User: What surface of the target does this minibinder cover? The target is a HAD family hydrolase from Actinomycetes.

Target sequence: MRRVAMYEAATLEEVWALIDRLAARSLVVDVEPLVALWDTDTATLDAGLDKTMARLESIPGRQSVLFATNSVRRPTALPGLAGARVGYRSSAVKPLRSKGYRELPRPGLVVGDQLATDGALAWRLGFGFVHYAPPRERVPAGPRLLMAFGELLRPLLFRPS

Starting binder: GIEDLFKEIKKAVKKLFKKYKKAGKKKKKKILAYILILIIVAAILKQVKKNPEKYKELFKEYEELLDEFLEEVFEEFED

Advisor: Binder helix 2 lies across a hydrophobic patch that includes the target's Trp123, Leu152, Leu153 and Leu156. Helix 3 covers the target's loop residues Val93 and Leu96, with arginines nearby. All structures and outcomes here are computed, and none has been checked by experiment.

User: Binder Phe69 rests against target Leu96 and Arg124. What does p.Phe69Trp do?

Advisor: Predicted binding is weaker. The model cannot place this candidate reliably, so its contacts are unknown. The larger indole may not fit the space. The starting design remains the incumbent, the best so far.

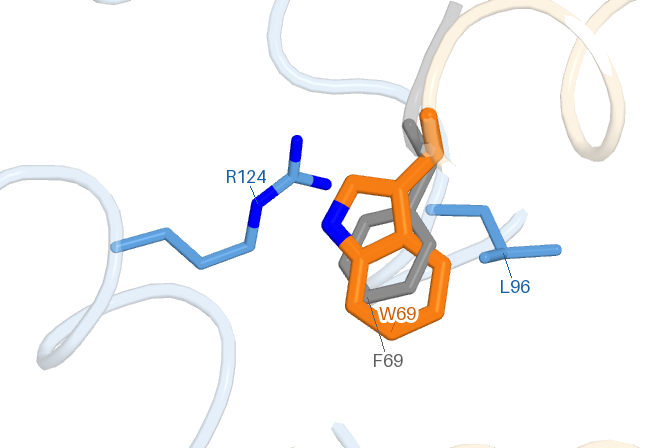
The p.Phe69Trp swap near target Leu96 and Arg124, with the old side chain gray, the new one orange and target residues blue. The close-ups each come from a single predicted structure, whose polar contacts are dashed; some don't hold up in repeat predictions, and the text doesn't count them.

User: What about p.Ala33Lys + p.Leu36Ile + p.Ile44Gln? Ala33 touches target Trp123 and Leu156, Leu36 touches target Leu152 and Leu153, and Ile44 has no consistent partner.

Advisor: Together they are expected to enhance affinity greatly, and all three carry forward. Lys33 additionally reaches target Leu157, Ile36 adds target Phe149, and Gln44 hydrogen-bonds to the backbone of target Lys94. Binder Lys30 loses target Trp123, and binder Glu76 loses its hydrogen bond to target Met1. Wider hydrophobic coverage and a new polar anchor could both help, but this candidate cannot separate them.

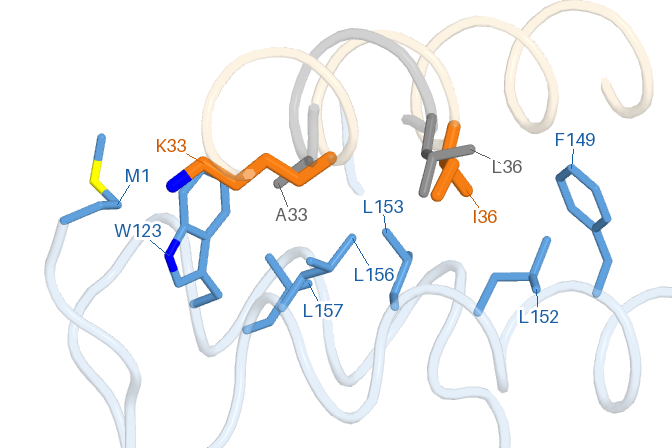
The p.Ala33Lys and p.Leu36Ile swaps with target Trp123, Phe149, Leu152, Leu153, Leu156 and Leu157.

User: In that incumbent, Ile40 sits against target Ala116, Leu146 and Phe149. How does p.Ile40Val fare?

Advisor: It is much more likely to bind, by the model, and becomes the incumbent. Valine keeps the same partners, so the contacts alone don't explain the gain. Perhaps losing one carbon lets the helix settle closer while still filling the site.

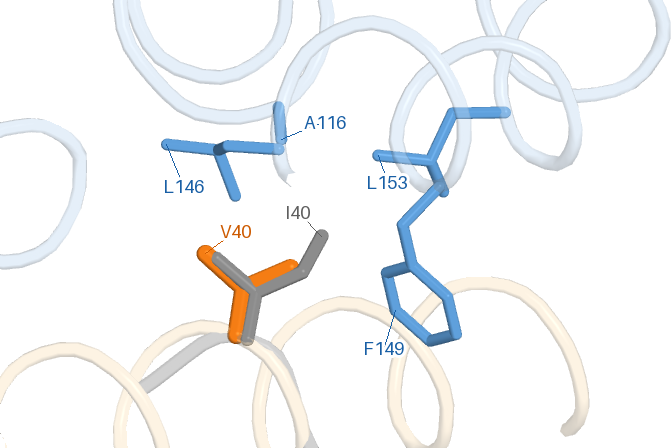
The p.Ile40Val swap among target Ala116, Leu146, Phe149 and Leu153.

User: Ile36 meets target Phe149, Leu152 and Leu153. What happens on reverting it with p.Ile36Leu?

Advisor: Predicted binding is about the same, so Ile36 stays. Leucine meets the same residues, and binder Lys33 gains a hydrogen bond to the backbone of target Met1. Either isomer seems to suit, hinting that the earlier triple swap owes more to position 33 or 44.

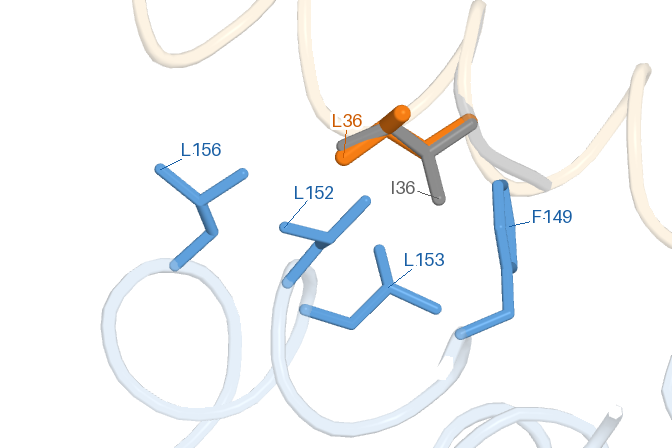
The p.Ile36Leu swap beside target Phe149, Leu152, Leu153 and Leu156.

User: Glu72 forms salt bridges with target Arg102 and Arg124. What does p.Glu72Leu do?

Advisor: It is predicted to be harmless, with no gain to carry forward. Leucine loses both bridges and only grazes target Arg124. Those charge pairs may add little because water competes for them.

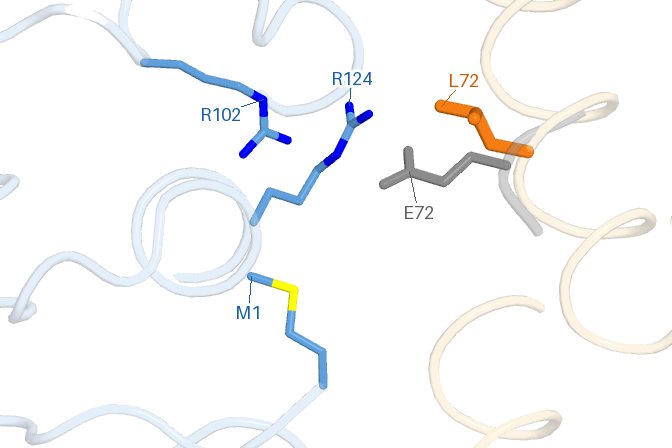
The p.Glu72Leu swap near target Met1, Arg102 and Arg124.

User: And p.Val40Gly + p.Val41Leu + p.Leu58Phe? Val40 contacts target Ala116, Leu146 and Phe149, Val41 contacts target Leu96, and Leu58 contacts target Ser91 and Val93.

Advisor: The predicted effect is strongly negative, and the incumbent stands. Gly40 hardly reaches target Leu146 and Phe149. Leu41 and Phe58 keep their positions' partners, and binder Gln44 gains a hydrogen bond to target Asn70. Glycine is a plausible culprit, since it leaves a gap and tends to destabilize helices, but it isn't tested alone.

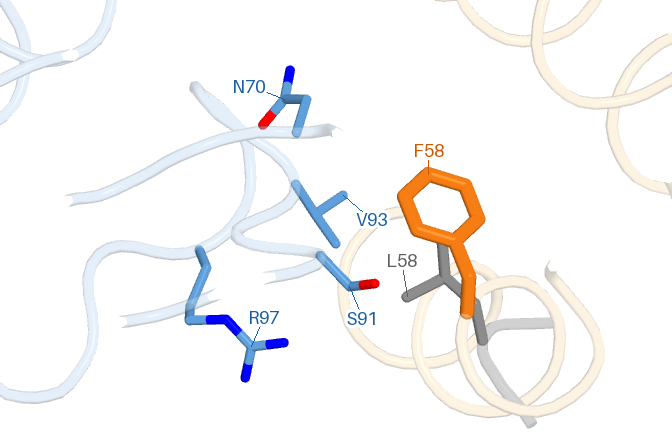
The p.Leu58Phe swap near target Asn70, Ser91, Val93 and Arg97.

User: Glu61 makes a salt bridge with target Arg97. How about p.Glu61Gln?

Advisor: Expected affinity is essentially unchanged, so Glu61 remains. Glutamine hydrogen-bonds to the same arginine, while binder Lys54 loses touch with target Val72. A neutral polar partner appears sufficient here.

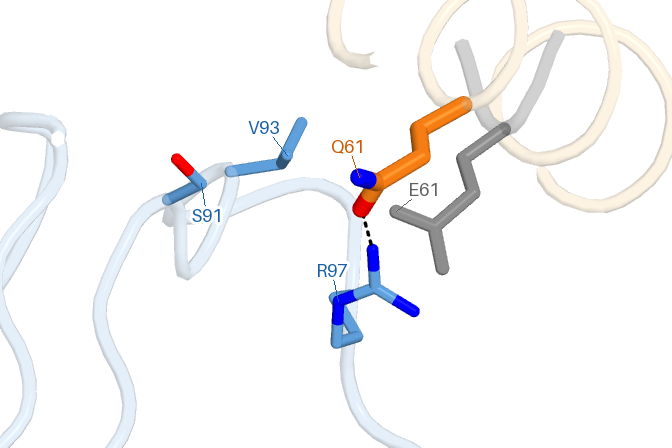
The p.Glu61Gln swap beside target Ser91, Val93 and Arg97.

User: What comes of p.Ile39Val + p.Phe69Gly + p.Glu76Lys? Ile39 leans on target Phe149, Phe69 on target Leu96 and Arg124, and Glu76 just brushes target Met1.

Advisor: This candidate is far less likely to bind, by the model, and is dropped. No dependable arrangement emerges. Removing the ring at 69 could leave a large cavity, though the other swaps may share responsibility.

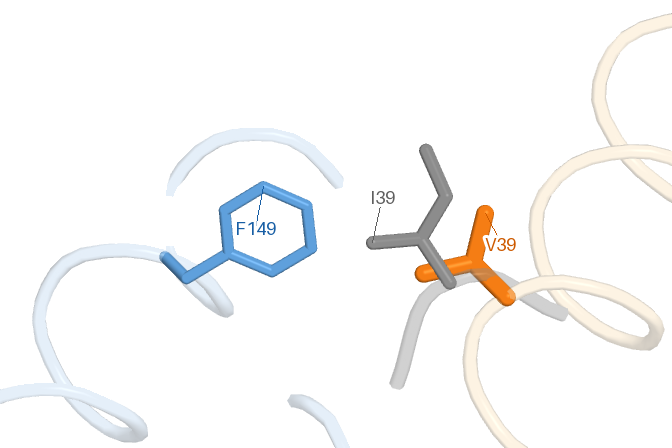
The p.Ile39Val swap near target Phe149, with the candidate laid onto the incumbent's pose.

User: Leu66 makes only glancing contact with target Leu96. What does p.Leu66Phe do?

Advisor: It is predicted to be very harmful, so leucine stays. The complex is too uncertain to read contacts from. One possibility is that the ring disrupts packing between the binder's own helices.

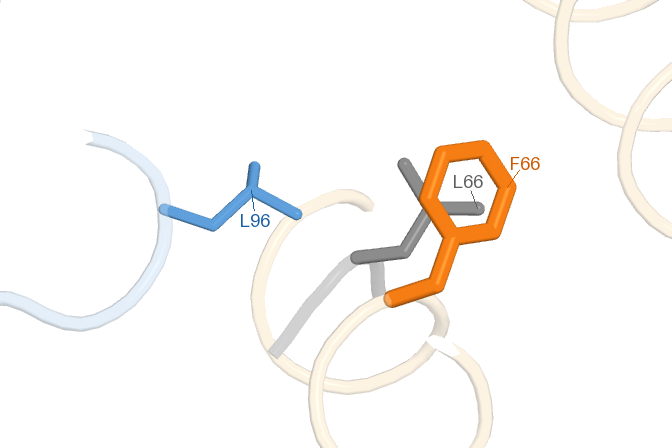
The p.Leu66Phe swap near target Leu96.

User: Consider p.Lys33Ala + p.Ile36Val + p.Phe69Leu. Lys33 covers target Trp123, Leu156 and Leu157; Ile36 covers target Phe149, Leu152 and Leu153; Phe69 covers target Leu96 and Arg124.

Advisor: The combination is expected to reduce affinity and isn't kept. On the target, Ala33 retains only Leu156, Val36 loses Leu152, and Leu69 loses Arg124. Binder Val40 also loses target Ala116 and Leu146, binder Ile37 trades target Leu153 for Ala120, and binder Lys30 picks up target Met1. Shrinking three side chains probably loosens the fit, with no single swap identifiable as the cause.

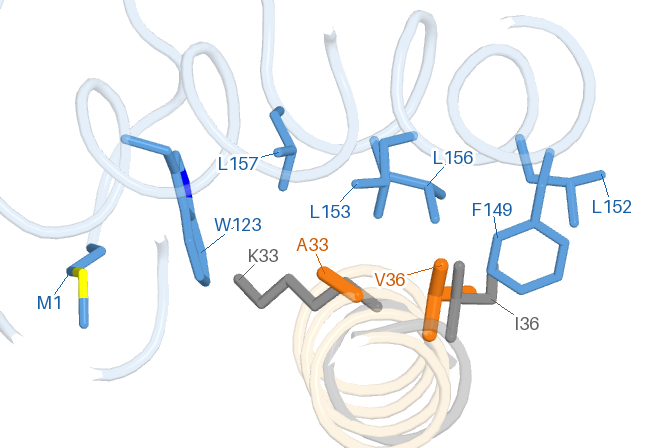
The p.Lys33Ala and p.Ile36Val swaps with target Trp123, Phe149, Leu152, Leu153, Leu156 and Leu157.

User: Leu58 lies against target Ser91 and Val93. What does p.Leu58Phe do by itself?

Advisor: Predicted binding is stronger, making this the incumbent. The ring keeps both partners and extends to target Asn70, likely covering more of the loop surface. That points to the swaps at 40 and 41, singly or together, as the trouble in the earlier combination.

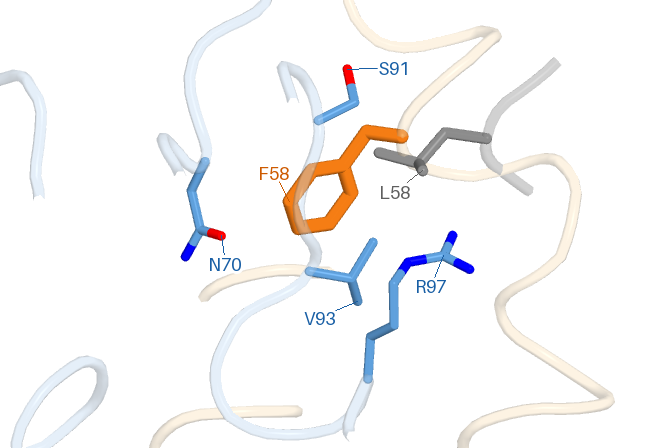
The p.Leu58Phe swap with target Asn70, Ser91, Val93 and Arg97.

User: With Phe58 in place, Leu66 still only skims target Leu96. How does p.Leu66Phe fare here?

Advisor: The predicted effect is again strongly negative, without a trustworthy placement, and the incumbent holds. Seeing this in both backgrounds suggests that position 66 has little room for a ring.

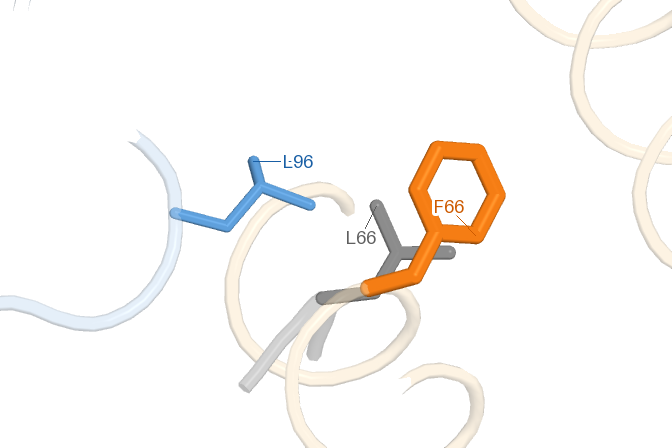
The p.Leu66Phe swap beside target Leu96.

User: What about p.Lys29Glu + p.Phe58Val + p.Tyr62Leu? Lys29 touches target Leu156, Phe58 touches target Asn70, Ser91 and Val93, and Tyr62 touches target Val93 and Leu96.

Advisor: Predicted binding is much weaker, so none is adopted. Glu29 forms a salt bridge with target Arg3, but Val58 retains only target Ser91, and Leu62 scarcely meets target Val93. Binder Gln44 also loses its bond to the backbone of target Lys94. The new charge pair apparently cannot offset the lost packing, although the swaps' separate effects are unknown.

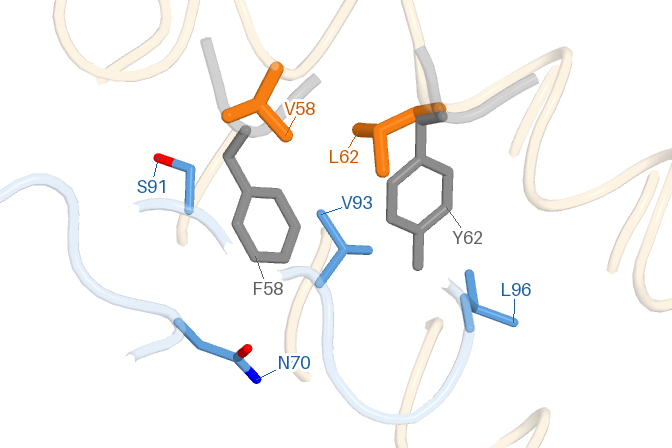
The p.Phe58Val and p.Tyr62Leu swaps near target Asn70, Ser91, Val93 and Leu96.

User: Glu76 is only just in reach of target Met1. What does p.Glu76Asp do?

Advisor: The model finds it about equally likely to bind, so Glu76 stays. Aspartate's contact is just as faint, and binder Leu65 gains target Leu96. Side-chain length probably matters little at this edge.

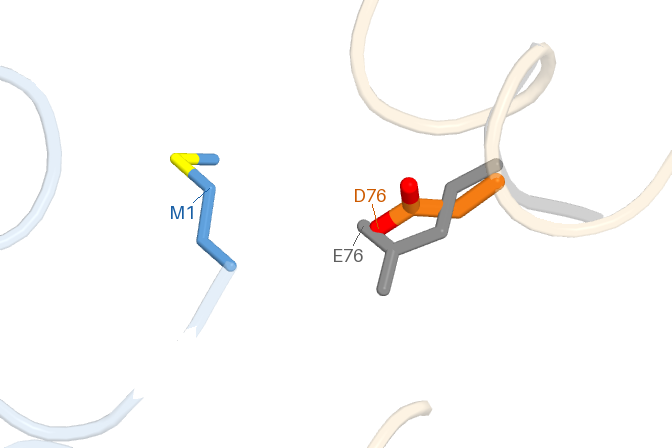
The p.Glu76Asp swap near target Met1.

User: Tyr34 rests on target Trp123. How about p.Tyr34Phe?

Advisor: The predicted effect is neutral, leaving the incumbent in place. Phenylalanine keeps target Trp123 and adds Met1, while binder Leu65 again gains target Leu96. The hydroxyl appears dispensable.

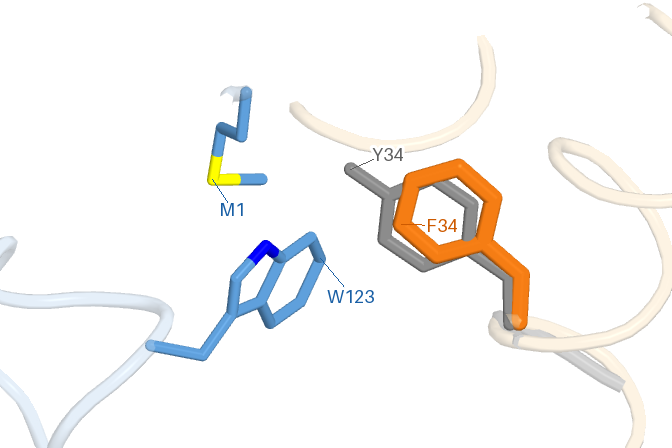
The p.Tyr34Phe swap with target Met1 and Trp123.

User: Tyr62 sits against target Val93 and Leu96. What happens with p.Tyr62Asn?

Advisor: It is expected to reduce affinity sharply and is discarded. The model finds no convincing way to seat this candidate. A small polar amide likely cannot replace a broad ring against these hydrophobic residues, which also fits the poor contact made by Leu62.

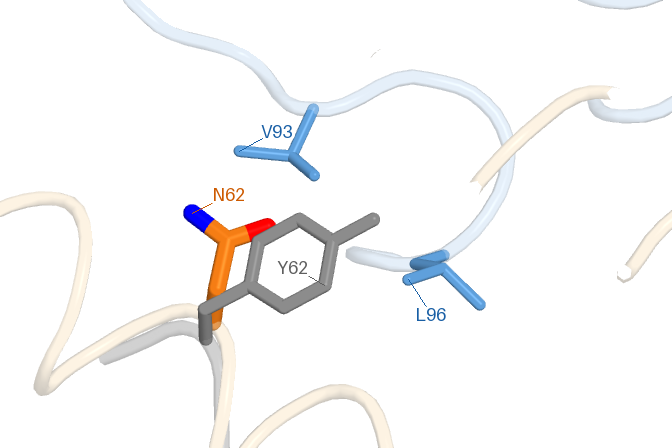
The p.Tyr62Asn swap near target Val93 and Leu96.

User: Which design is best overall?

Advisor: The incumbent carrying p.Ala33Lys + p.Leu36Ile + p.Ile40Val + p.Ile44Gln + p.Leu58Phe. Its predicted binding is far stronger than the starting design's, and its interface is modelled with confidence.

Final binder: GIEDLFKEIKKAVKKLFKKYKKAGKKKKKKILKYIIILIVVAAQLKQVKKNPEKYKEFFKEYEELLDEFLEEVFEEFED

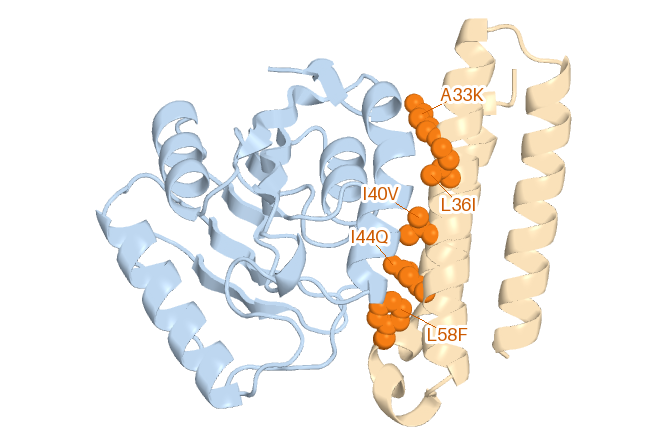
The whole final complex, with the target pale blue, the binder pale orange and side chains that differ from the start as orange spheres.

User: So what does this target want from a binder?

Advisor: The predictions favor closely fitted hydrophobic packing. On binder helix 2, that means valine at 40 against target Ala116, Leu146 and Phe149, isoleucine or leucine at 36, and tyrosine or phenylalanine at 34 against target Trp123. Lysine's long chain at 33 and glutamine's backbone hydrogen bond at 44 are favored as part of a group.

On binder helix 3, they favor Phe58 and Tyr62 over the target loop around Val93, and Phe69 against target Leu96 and Arg124. Charge at binder position 61 or 72 looks optional when changed singly. The predictions argue against tryptophan at 69, phenylalanine at 66, asparagine at 62, and combinations that shrink the packing side chains or replace them with glycine.